A binder at this site has to solve three chemical problems at once: satisfy the backbone groups of an exposed β-strand, cover the nonpolar helix faces beside it, and cope with a rim rich in arginine and lysine. The target is an HK97 gp10 family phage protein from Varibaculum, possibly just one domain of it.

Target sequence: MSKAVNVEVEINEDFFNRIGHDQAISQLTHSIAEAAAIEARATAPYDTGDYQRSIHTRKVKSKRRTMWQVVADDWKAAILEAKTGNLRKAVNRAKKY

Starting minibinder, 91 residues: EPLLRVYETVWPDPDGRVRARRVIIPRRRRSPRARRELARRPPPIEFLGPGTVRIGDYVVIVPDAPNLTEDDLEFLEDMLEALDEEEDEDD

The predicted pose of the binder on its target:
């Protein structure tokens, strides 16, 4: 079962790229992004609710790595972020998990 | 489509730490000429100021990294490639 691992282990760029795409690491970053999205919606300044409803998570898969994003798609998002740092604060709190 | 999008991108680095970058991307104005030029050339990278770079027809603002590293630029290129593919599916 695991005996072949010692024979076939290679230390190269493919190994490091696999770490960037690793399923367990992607699940960790996803859960951090999800927790941050929940936090950001809860702490965001309320106006019409459009900003809160625009906050979602998204998977980004690239050549080098799998990433997760918290996205705010409302027109006010950049202004609110500049004034409050709402998304950044939520991510910082979620990373302490 | 909003005038500015705010992304907080989360990824692991090779040493096992979780990194995050706040990325602000203004909506692009895509002329037919600019789209043809982008499709035929590697995207140019132009530094516009601390934490601010033009990559292709995207302007990207990274307030948390005023001194963008090569790793940051690679992350931004990866992120923008994925974003650009999504936008080409105009509904």
């Amino acid at each position: 079962m695991s005996k072949a691992v010692n024979v076939e282990v290679e230390i190269n760029e493919d190994f490091f790229n696999r770490i960037g795409h690793d399923q367990a690491i992607s699940q960790l970053t996803h859960s951090i992004a999800e927790a941050a999205a929940i936090e950001a919606r809860a702490t965001a300044p309320y106006d019409t609710g459009d900003y809160q409803r625009s906050i979602h998570t998204r998977k980004v898969k690239s050549k080098r790595r799998t990433m997760w994003q918290v996205v705010a798609d409302d027109w006010k998002a950049a202004i609110l972020e500049a004034k409050t740092g709402n998304l950044r604060k939520a991510v910082n709190r979620a990373k302490k998990y | 489509e909003p005038l500015l999008r705010v992304y907080e991108t989360v990824w692991p680095d090779p040493d096992g730490r979780v990194r995050a970058r706040r990325v602000i991307i203004p909506r692009r104005r895509r002329s037919p000429r600019a789209r043809r030029e982008l499709a035929r050339r590697p995207p140019p990278i132009e530094f516009l100021g601390p934490g601010t770079v033009r990559i292709g027809d995207y302007v990207v603002i990274v307030p948390d990294a005023p001194n963008l590293t090569e790793d940051d630029l690679e992350f931004l290129e990866d992120m923008l490639e994925a974003l650009d593919e999504e936008e080409d599916e105009d509904d």

Every structure here is modelled, and every outcome is a computed assessment of the interface rather than a measurement.

Initially, the binder's first strand pairs through V6, E8 and V10 with the backbone of target A72, V70 and W68. Its second strand lies against the target's helices, and its second helix runs past target S62, R64 and R65. Each step mutates the incumbent, meaning the best design so far, and only improvements are carried forward. Residues belong to the binder unless labelled as the target's.

Step 1 combines R22F and M79K. R22, on the second strand, forms a salt bridge with target E81, while M79, on the second helix, grazes target V60, M67 and Q69. The variant is predicted to be strongly affinity-lowering, and no reliable bound arrangement emerges. Losing the salt bridge or putting a charge near nonpolar side chains could be responsible, but the effects cannot be separated.

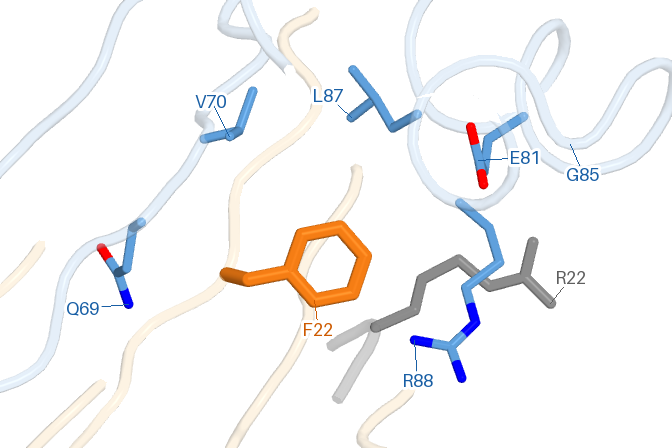
R22F laid onto the earlier design's pose near target E81, L87 and R88, with the old side chain gray, the new one orange and target residues blue. The close-ups each come from a single predicted structure, whose polar contacts are dashed; the text follows the consensus of the predictions, so the two can differ.

Step 2, E86G, removes a second-helix glutamate that pairs with target R58. Modelled binding is on par with the incumbent. Glycine makes no lasting contact, which suggests that this outlying salt bridge contributes little.

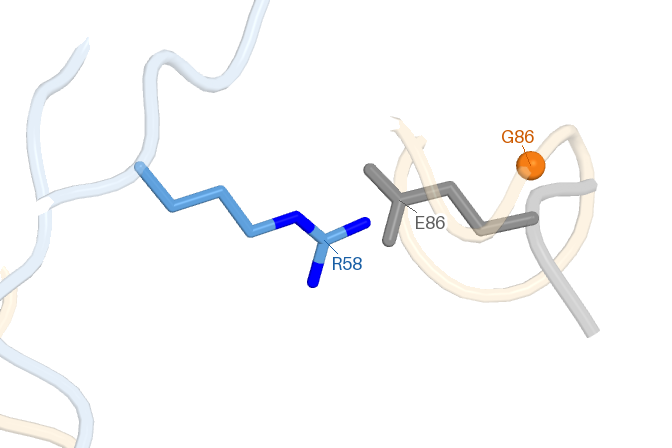
E86G beside target R58.

Step 3 pairs P12T with D71E. P12, on the first strand, rests against target I25 and T29, while D71, on the second helix, has no consistent partner. Together the mutations are expected to strengthen the complex, so both are kept. T12 retains the contact with target I25 and hydrogen-bonds to target T29. E71 stays unengaged, and V18 loses a backbone hydrogen bond to target K95. The new hydroxyl is a plausible contributor, though neither mutation is tested alone.

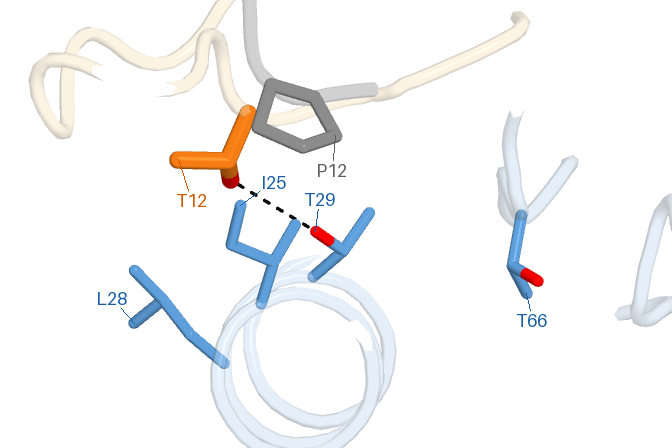
P12T with target I25, L28, T29 and T66.

Step 4 makes L4I and D13E on the first strand, where L4 contacts target A78 and D13 brushes target I25. The prediction classes the pair as affinity-lowering. Both replacements touch what their predecessors did, so the contacts do not explain the loss.

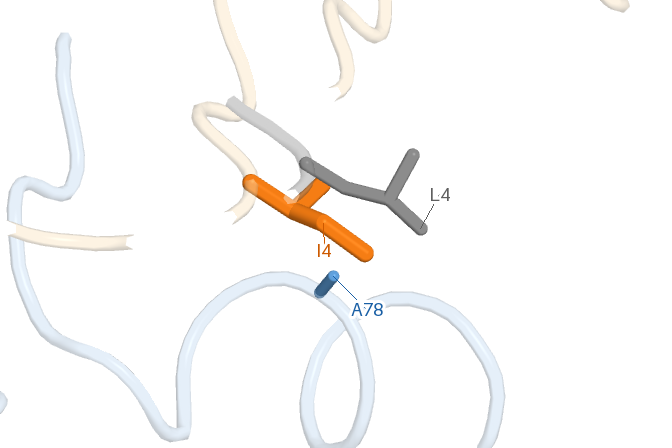
L4I beside target A78.

Step 5 is V10Y. This first-strand valine sits against target T29 and pairs with the backbone of target W68. Computed binding is far looser than the incumbent's, with no trustworthy placement of the binder. A rigid aromatic ring is probably too bulky for the space between the target's helix and strand.

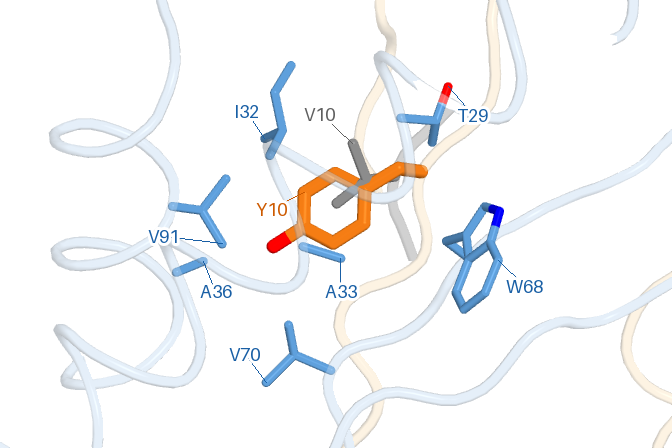
V10Y among target T29, I32, A33, W68 and V70.

Step 6, E81Y, changes the binder's own E81, a second-helix residue that skims target S62 and K63. The complex is expected to be about as stable as before. Tyrosine finds no steady partner, so its extra surface apparently goes unused.

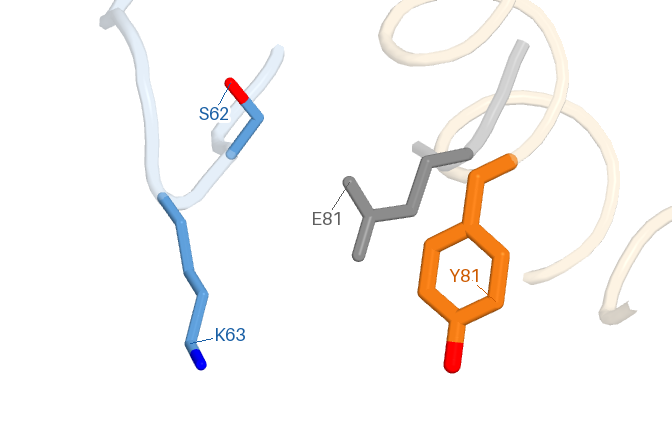
Binder mutation E81Y near target S62 and K63.

Step 7 tries A82Y next door, where alanine only just reaches target V60 and K61. This variant is predicted to preserve affinity. The tyrosine lies against target R58 and V60 and hydrogen-bonds to the backbone of target K59. Contacts on this rim may be too exposed to add much.

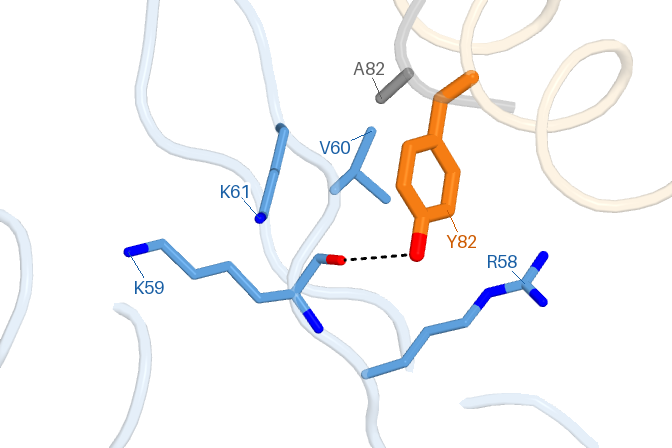
A82Y with target R58, K59, V60 and K61.

Step 8, A20L, enlarges a second-strand alanine in glancing contact with target R88, V91 and K95. The binder is modelled as looser than the incumbent. Leucine does engage target R88 and V91, but E8 loses its own contact with that valine. The larger side chain may be crowding the neighbouring strand.

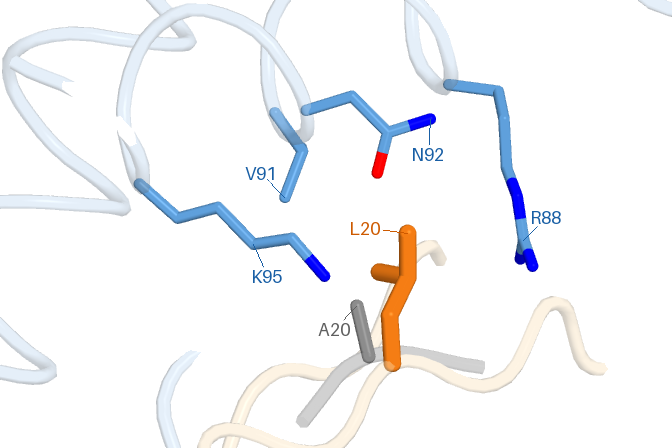
A20L near target R88, V91, N92 and K95.

Step 9 is F75M, at a second-helix position resting on target M67. It is expected to strengthen the complex and joins the incumbent. Methionine keeps that contact, while E71 gains a salt bridge to target R65, V10 reaches target I32 and V18 meets target L28. The salt bridge from R5 to target D73 and the hydrogen bond from T12 to target T29 disappear. A flexible side chain may let the helix and strands settle better than the ring allows.

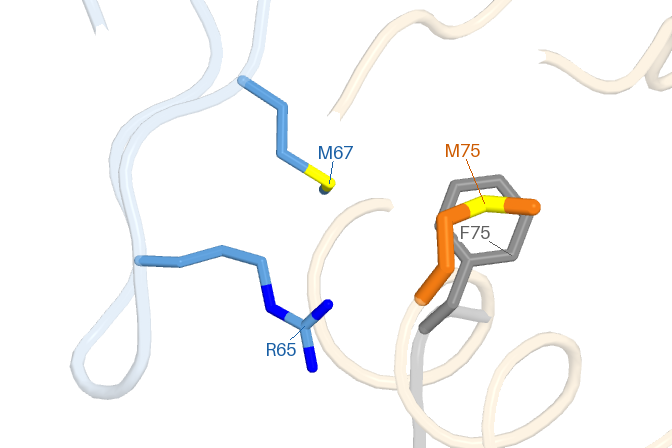
F75M beside target R65 and M67.

Step 10, R22M, replaces the arginine that pairs with target E81 but also sits near the like charge of target R88. The prediction is that affinity is preserved. Methionine touches both residues, so relief from repulsion may offset the lost attraction in this background.

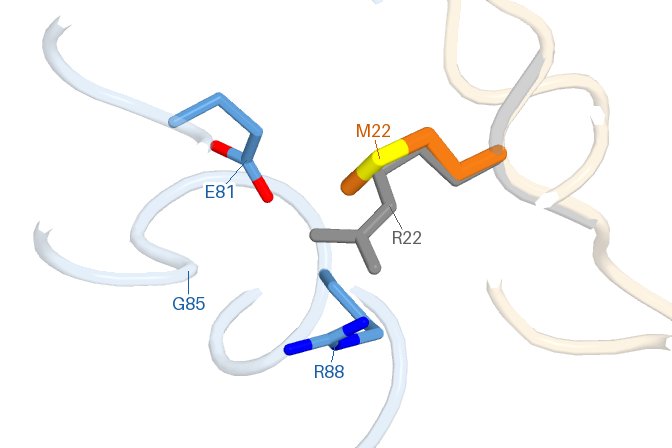
R22M with target E81, G85 and R88.

Step 11 is T9M. This first-strand threonine contacts target M67 and Q69 and hydrogen-bonds to the latter. Computed binding is looser than the incumbent's. Methionine keeps both neighbours but loses that bond, and packing by V6, V10 and V18 thins out, despite new hydrogen bonds from T12 and D78. Threonine probably suits the position through both its hydroxyl and its strand-favoring branched shape.

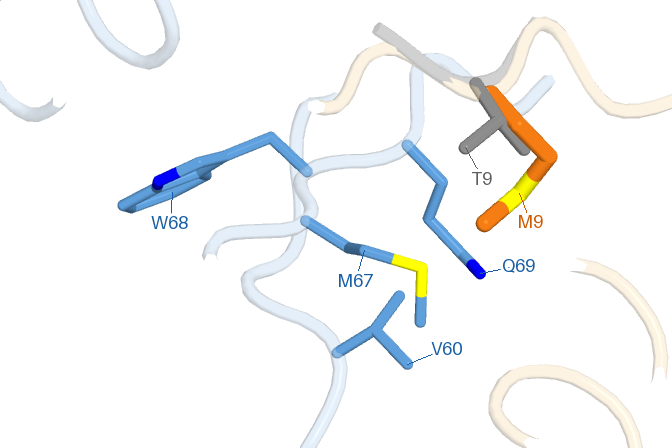
T9M near target V60, M67, W68 and Q69.

Step 12, V18L, lengthens a second-strand residue lying against target L28, I32 and K95. It is expected to leave the strength of the complex about unchanged. Leucine retains target I32 and K95 but no longer engages target L28, while R5 and V6 gain contacts. The extra carbon seems to redistribute packing without improving it.

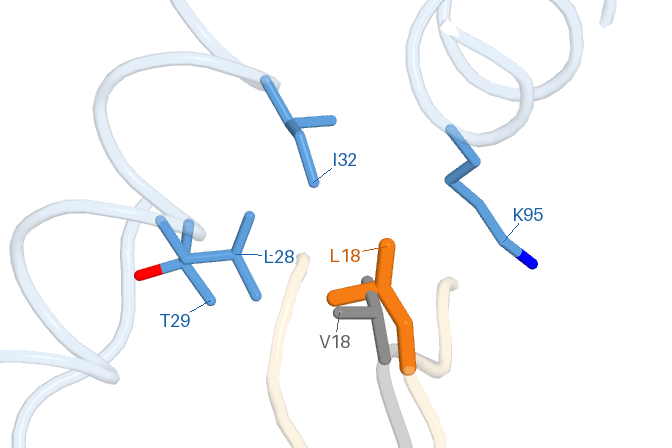
V18L among target L28, T29, I32 and K95.

Step 13 is E8L, in the middle of the first strand. The glutamate pairs with the backbone of target V70 and leans on target V91. The variant is predicted to enhance affinity and becomes the incumbent. Leucine keeps both interactions and adds side-chain packing against target V70. V6 gains backbone pairing with target A72 and V10 reaches target A33, although D64 loses its salt bridge to target R88. The likely benefit is that a patch of valines now meets a hydrocarbon instead of a charge that is costly to strip of water.

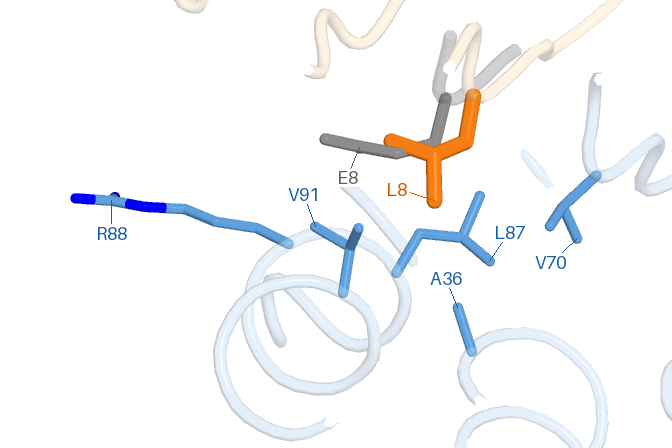
E8L with target A36, V70, L87, R88 and V91.

Step 14 tries V10M, with the valine now touching target T29, I32 and A33. Modelled binding matches the incumbent's. Methionine keeps target I32 and A33 and the backbone bond to target W68, but gives up target T29. Being nonpolar and flexible, it can presumably adapt to the available space.

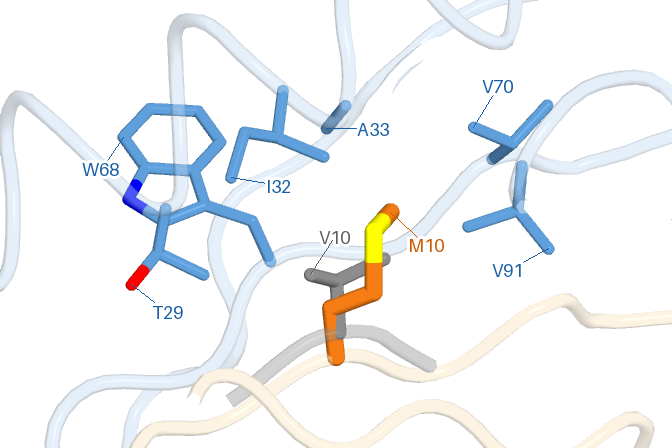
V10M among target T29, I32, A33 and W68.

Step 15 applies R22M to the incumbent carrying L8, where R22 contacts target E81 and R88 and still forms its salt bridge. The mutation is expected to weaken the complex. Methionine touches target E81, L87 and R88, but the salt bridge goes, as does the backbone hydrogen bond from V18 to target K95, regained with E8L. The contacts do not settle why this differs from step 10, but the cost of losing arginine seems to depend on the surrounding sequence.

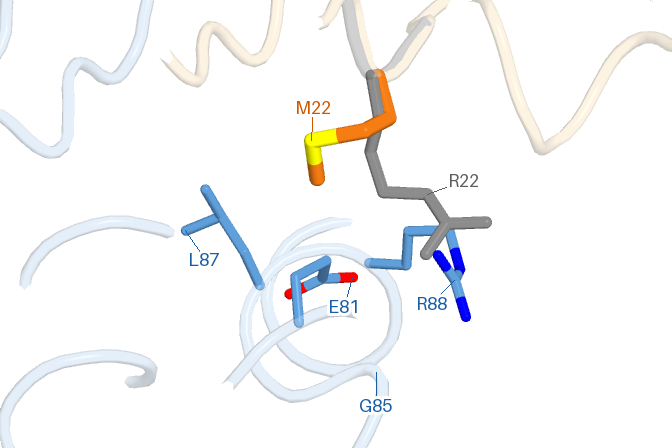
R22M with target E81, G85, L87 and R88.

Step 16 combines P2R and L8F. P2, in a loop, lightly touches target D73, D74 and W75, while L8 sits against target V70 and V91. The pair is predicted to lower affinity sharply. Arginine finds no stable partner. Phenylalanine keeps the backbone bond, but its side chain leaves target V70 and lies against target L87, R88 and V91, while V10 and A20 lose packing. An oversized ring is a reasonable suspect, though P2R may share the blame.

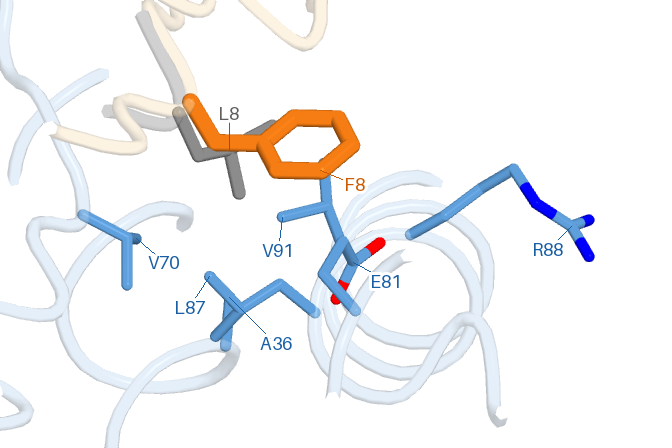
L8F near target V70, L87, R88 and V91.

Step 17, V10K, puts lysine where valine meets target T29, I32 and A33. Computed binding is far looser than the incumbent's, and no dependable complex is obtained. Since the similarly long methionine is tolerated, burying a charge is the likely problem.

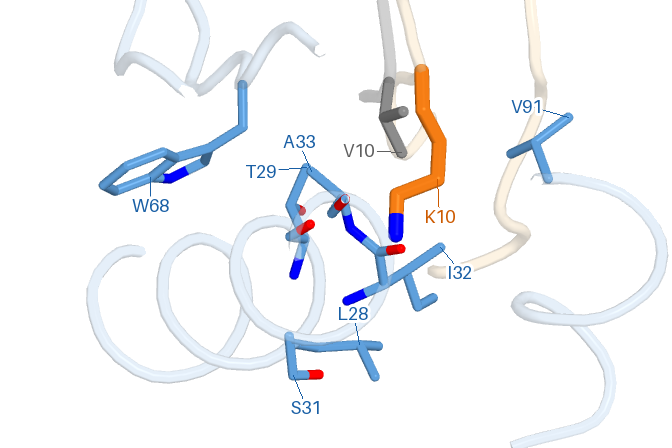
V10K laid onto the earlier design's pose near target T29, I32, A33 and W68.

The best design overall comes from step 13. It carries E8L, P12T, D71E and F75M, and is predicted to bind far better than the start, with a confidently modelled interface.

Final sequence: EPLLRVYLTVWTDPDGRVRARRVIIPRRRRSPRARRELARRPPPIEFLGPGTVRIGDYVVIVPDAPNLTEEDLEMLEDMLEALDEEEDEDD

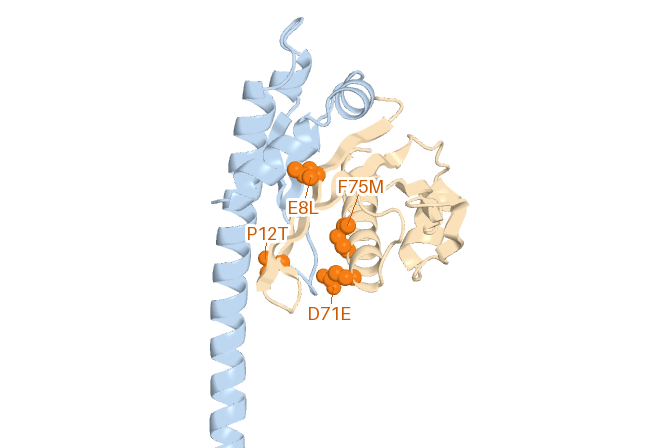
The whole final complex, with the target pale blue, the binder pale orange and side chains that differ from the start as orange spheres.

For this target, the predictions favor a strand that pairs with the backbone of target A72, V70 and W68 and presents modest nonpolar side chains: valine at binder position 6, leucine at 8, and valine or methionine at 10. Threonine suits position 9, where it bonds to target Q69. On the second strand, they favor valine or leucine at 18, a small residue at 20, and arginine at 22 facing target E81, at least with L8 present. On the helix, methionine at 75 covers target M67 while acidic residues face target R64 and R65. T12 and E71 are supported only as a pair.

The predictions argue against tyrosine or lysine at 10, methionine at 9 and leucine at 20. An aromatic ring at 8 or 22 also looks risky, though each comes only alongside another mutation. The changes tried at binder positions 81, 82 and 86 make little computed difference, so fit along the paired strand appears to matter more than extra contacts on that rim.